Side-chain preferences of a minibinder against CyaY

The target is the iron-sulfur cluster assembly protein CyaY from Alteromonadales: MALDHSQYHQLADAVLDHITATIDDADLDLDYEQAGNVLELECADDSQIIINKQEAMNQIWVATKFGGFHFSYEEGEWKDDRSGVELYGFLAEAITKQGGEVIRF

The starting design is a 94-residue minibinder: PSKNEFMEMIREKYENAKKAHEEVMKAKNYDELVKRVDVFLDHLEDYLDTVEEIKKEMKNKEIEELADELFNKLFEFAKEIIEKLKEIIRKMNQ

The site is mostly a face of β-strands, where target Val38, Ile50, Trp61 and Ala63 offer nonpolar surface alongside the acidic Glu33, Glu40 and Glu42. The binder meets it with its second and third helices. All structures and effects on binding described here come from computation, not experiment. Each mutant is compared with the parent sequence, the best design up to that point.

L44F+F71E is expected to reduce affinity sharply. In the parent sequence, binder Leu44 rests on target Trp61 and binder Phe71 on target Lys65. The mutant cannot be placed reliably on the target, so no new contacts are available to explain the loss.

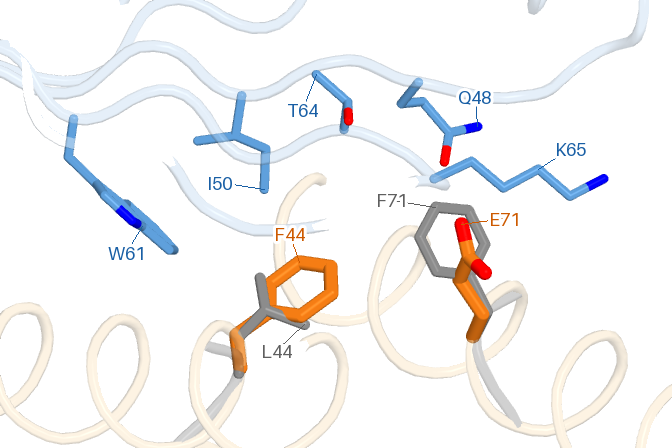
L44F+F71E overlaid on the parent pose near target Trp61 and Lys65, with old side chains gray, new ones orange and target residues blue. Here and below, any dashes link polar atoms that lie close in one sampled model; the discussion ignores those that don't recur across predictions.

For L41S+I82N, a large reduction in affinity is expected. Binder Leu41 lies against target Asn52 and Trp61, and binder Ile82 against target Glu33, Val38 and Glu40. No dependable binding mode emerges, plausibly because polar groups replace nonpolar packing on both helices.

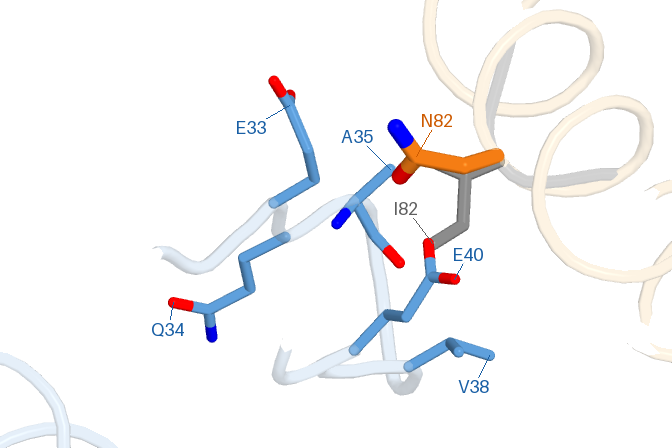
I82N overlaid on the parent pose near target Glu33, Val38 and Glu40.

L41R+E45W is expected to reduce affinity greatly. Both original side chains touch target Trp61, and binder Glu45 hydrogen bonds to it and to target His70. Arginine brings charge to a packed position and tryptophan cannot accept those bonds as glutamate does, although the mutant's uncertain placement leaves either explanation tentative.

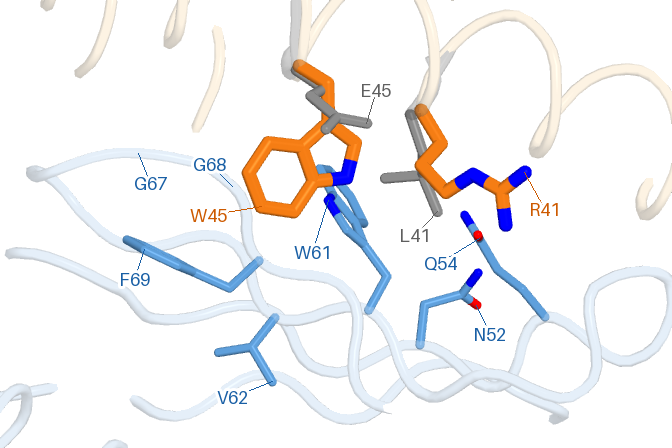
L41R+E45W overlaid on the parent pose near target Asn52 and Trp61.

With F71Q+F75A, expected affinity falls steeply. Binder Phe71 contacts target Lys65, while binder Phe75 covers the target strand from Gln48 to Ile50. No convincing complex is modelled, perhaps because a methyl group cannot fill the space of the ring at 75, though neither substitution is tested alone.

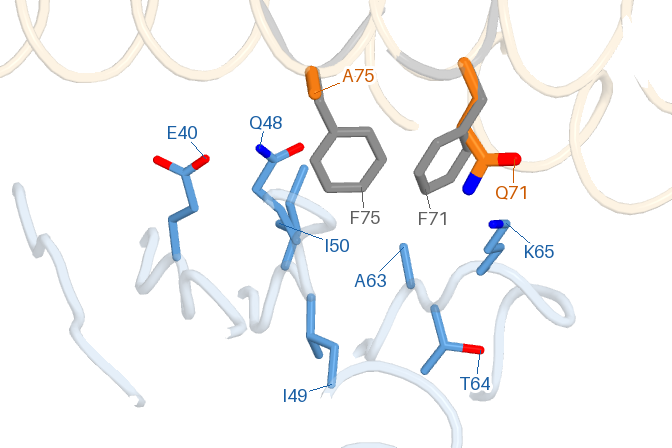
F71Q+F75A overlaid on the parent pose near target Gln48, Ile50 and Lys65.

L41Y+K79H is expected to reduce affinity substantially. It replaces binder Leu41, against target Asn52 and Trp61, and binder Lys79, which only grazes target Glu40, Glu42 and Gln48. The mutant's pose is unresolved; a buried hydroxyl or the loss of positive charge near the glutamates could be responsible.

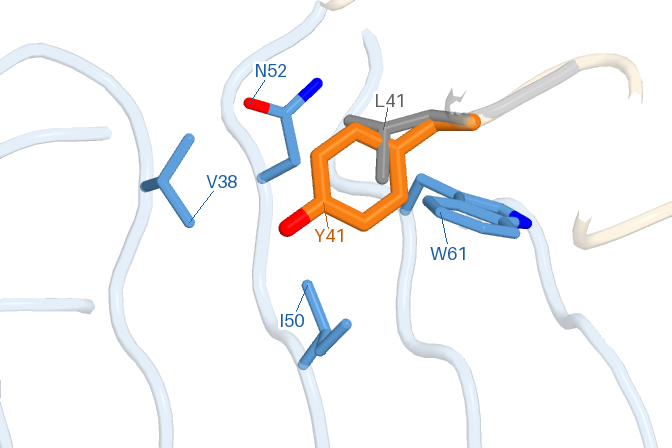
L41Y overlaid on the parent pose near target Val38, Ile50, Asn52 and Trp61.

L41F+E45H is expected to enhance affinity greatly. Where leucine met target Asn52 and Trp61, binder Phe41 reaches target Val38, Ile50 and Asn52. Binder His45 gives up the hydrogen bond to target Trp61 but keeps the one to His70, and lies against target Trp61, Val62, Ala63 and Gly68. Nearby, binder Asp38 gains a backbone hydrogen bond to target Gln54, and binder Asp42 meets target Trp61. The two rings probably cover the sheet more fully, though their shares cannot be separated. This mutant becomes the parent sequence.

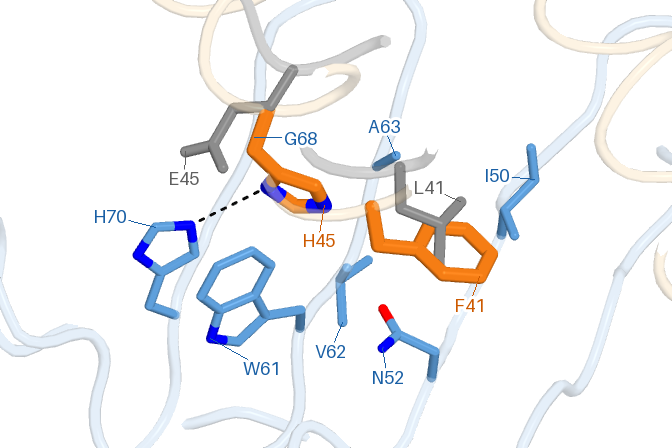
L41F+E45H with target Ile50, Asn52, Trp61 and His70.

F41E+F71E brings a severe expected reduction in affinity. It removes the ring lying on target Val38, Ile50 and Asn52 and the ring beside target Thr64 and Lys65, and yields no trustworthy pose. A carboxylate at binder position 41 would probably be costly to bury on that largely nonpolar patch.

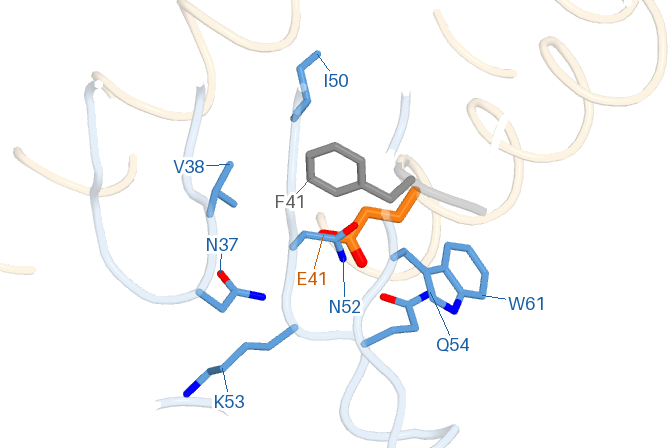
F41E overlaid on the parent pose near target Val38, Ile50 and Asn52.

H45M+A78F is expected to reduce affinity sharply. Binder Met45 keeps histidine's neighbours and adds target Phe69, but loses the hydrogen bond to target His70. Binder Phe78 touches target Val38 as well as Ile50, alanine's partner, while the backbone bond from binder Asp38 to target Gln54 disappears. Lost hydrogen bonds, or crowding at position 78, may outweigh the added packing.

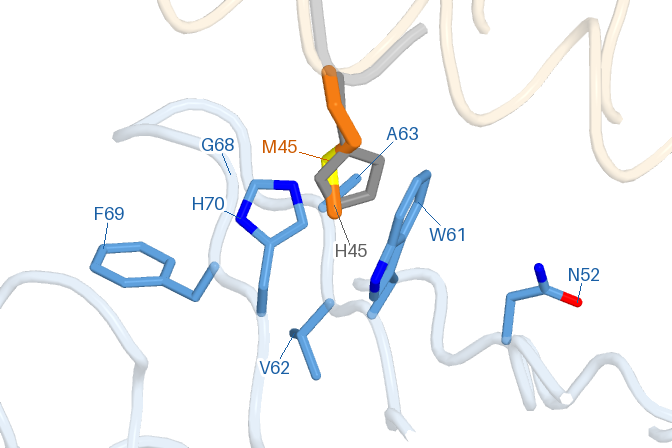
H45M with target Trp61, Phe69 and His70.

For D42E+L44F, enhanced affinity is expected. Binder Glu42 leans on target Trp61 as aspartate did, and binder Phe44 packs against target Ala63, which leucine only brushes in the parent sequence. The larger side chain may close a gap. L44F is thus acceptable in this setting, despite its earlier result with F71E, and both substitutions are carried forward.

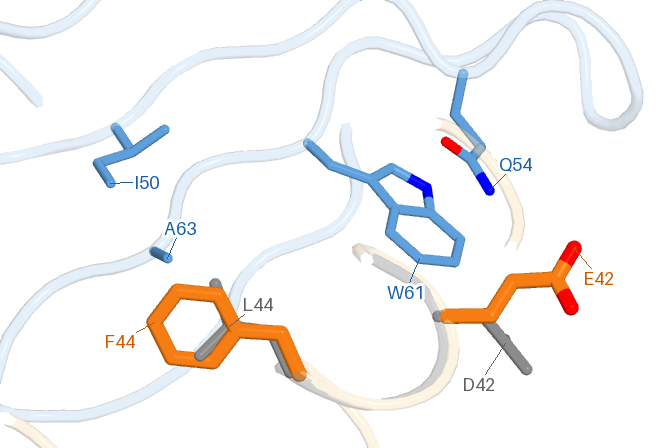
D42E+L44F with target Trp61 and Ala63.

V34H+E52Q is expected to leave affinity essentially unchanged. Binder Val34 scarcely reaches target Asn37, whereas histidine there hydrogen bonds to target Glu55. Binder Glu52 forms a salt bridge with target Arg82, whereas glutamine merely skims target Lys65 to Gly67. Gain and loss may cancel, or both may be minor, and the parent sequence stands.

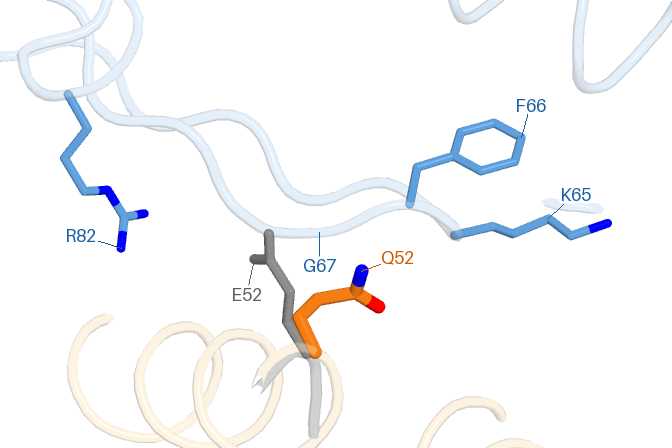
E52Q with target Lys65, Phe66, Gly67 and Arg82.

With F41D+I82E, affinity is expected to be greatly reduced. Binder Phe41 and Ile82 both cover target Val38, and the isoleucine also touches target Glu40. The mutant has no well-defined placement, consistent with losing nonpolar contact while adding negative charge beside an acidic strand.

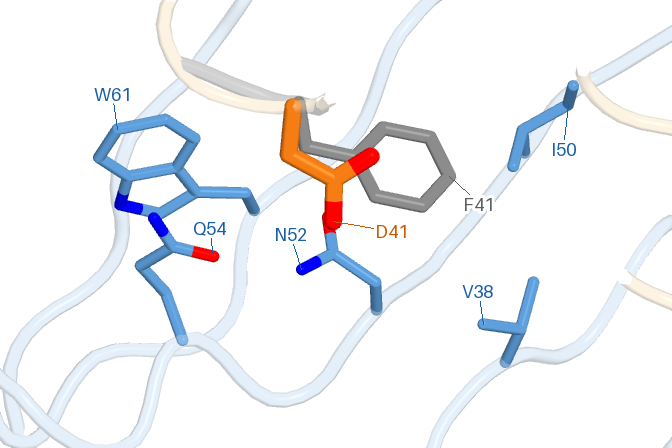
F41D overlaid on the parent pose near target Val38, Ile50 and Asn52.

D38A+F44R is expected to reduce affinity severely. Binder Asp38 sits against target Gln54 and binder Phe44 against target Ala63. Alanine offers less packing and arginine puts charge against a methyl group, but without a credible model of the complex the cause remains uncertain.

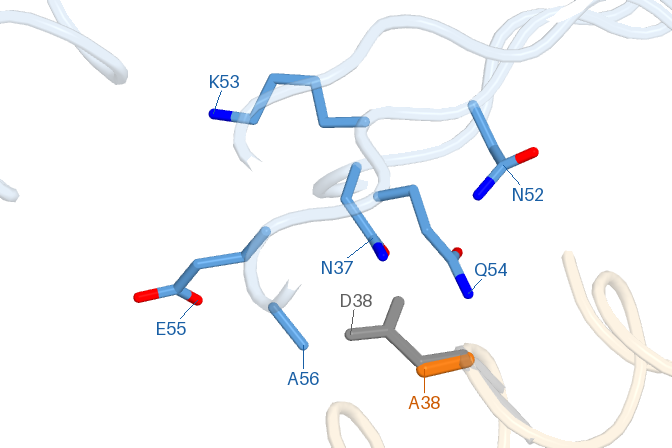
D38A overlaid on the parent pose near target Gln54, Glu55 and Ala56.

F41L+I82K carries a large expected reduction in affinity. Leucine at binder position 41 retains target Asn52 but loses Val38 and Ile50. Binder Lys82 forms a salt bridge with target Glu40 and touches Glu33, yet also abandons target Val38. Binder Asp38 loses its backbone bond, and binder Phe44 its contact with target Ala63. A new charge pair apparently cannot make up for these losses.

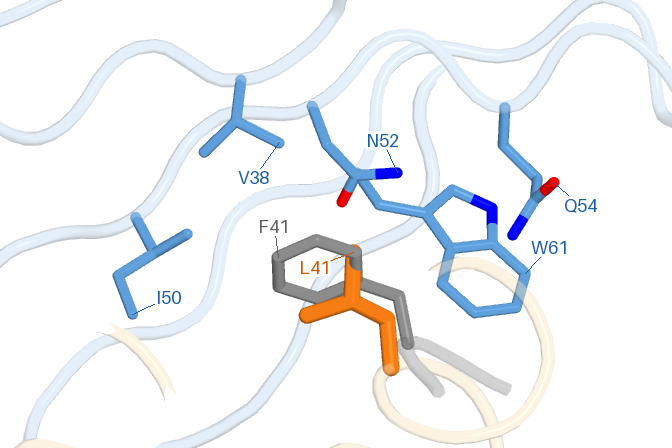
F41L with target Val38, Ile50 and Asn52.

E52R+I82H is expected to reduce affinity. At binder position 52, the salt bridge to target Arg82 gives way to two neighbouring positive charges. Binder His82 lies on target Glu33, Gln34 and Ala35 instead of isoleucine's Val38 and Glu40. Repulsion and displaced packing may each contribute.

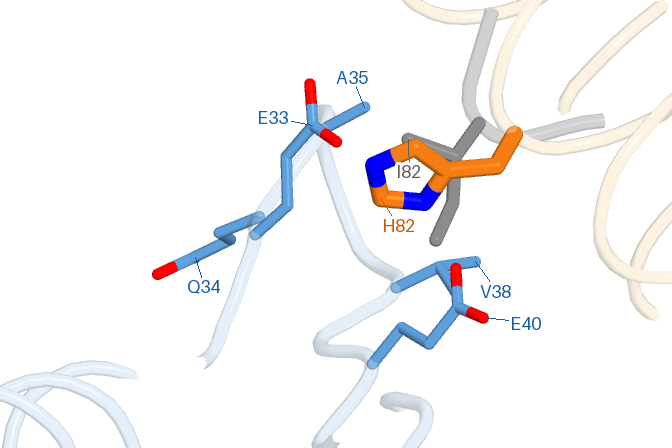
I82H with target Glu33, Gln34, Ala35, Val38 and Glu40.

F71S+L85Y is expected to enhance affinity. Binder Ser71 makes no lasting contact where phenylalanine touched target Thr64 and Lys65. Binder Tyr85 keeps leucine's partners, target Ala35 and Val38, and extends over the Gly36 and Asn37 loop between them. Elsewhere, binder Val34 meets target Glu55, binder Asp38 hydrogen bonds to the backbone of target Ala56, and binder Phe75 reaches target Ala63, although binder Glu52 loses its salt bridge. Broader loop coverage and a small resettling of the helices may explain the gain, and both substitutions are kept.

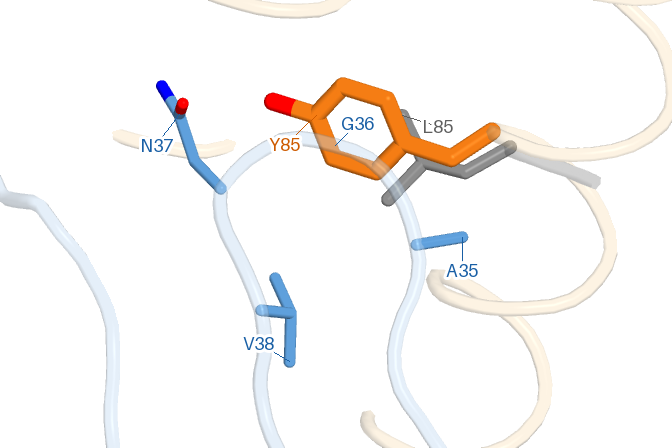
L85Y with target Ala35, Gly36, Asn37 and Val38.

For E42I+Y85F, no appreciable change in affinity is expected. Binder Ile42 touches target Trp61 as glutamate did, and binder Phe85 covers the same loop as tyrosine. This suggests that neither the charge nor the hydroxyl is essential. The parent sequence is retained.

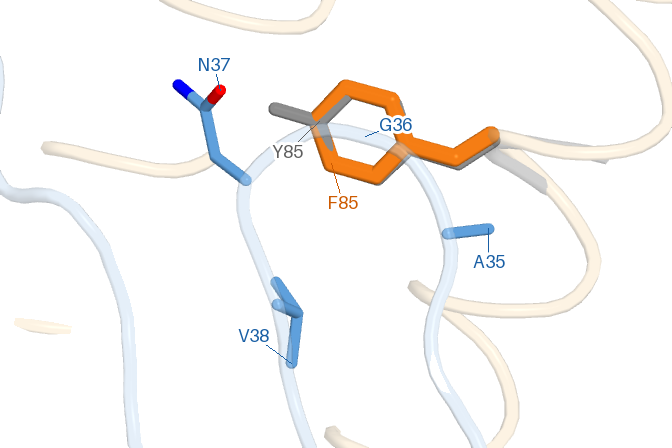
Y85F with target Ala35, Gly36, Asn37 and Val38.

The best design of the series carries L41F+D42E+L44F+E45H+F71S+L85Y and is expected to have much higher affinity than the starting design: PSKNEFMEMIREKYENAKKAHEEVMKAKNYDELVKRVDVFFEHFHDYLDTVEEIKKEMKNKEIEELADELSNKLFEFAKEIIEKYKEIIRKMNQ

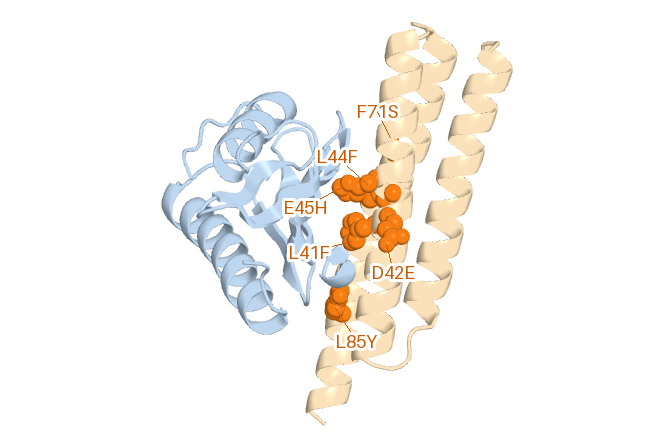
The final complex, with the target pale blue, the binder pale orange and side chains that differ from the start as orange spheres.

On the binder's second helix, the predictions favor rings that cover the sheet: Phe41 over target Val38, Ile50, Asn52 and Trp61, Phe44 on target Ala63, and His45, which combines packing with a hydrogen bond to target His70. Polar contacts flank this core, from binder Asp38 to target Gln54 and Ala56 and from binder Asp49 to target Arg82. Binder position 42 accepts glutamate or isoleucine.

On the third helix, they favor binder Phe75 and a small Ala78 against target Ile50, a nonpolar Ile82 on target Val38, and an aromatic residue at 85 over the target loop. Binder Lys79 and Lys86 pair with target Glu42 and Glu33, respectively, and binder position 71 needs no ring. Because substitutions come in pairs, the warnings are provisional, but the predictions disfavor charged or hydroxyl-bearing side chains at binder position 41, polar or charged ones at 82, arginine at 44 or 52, and methionine or tryptophan at 45.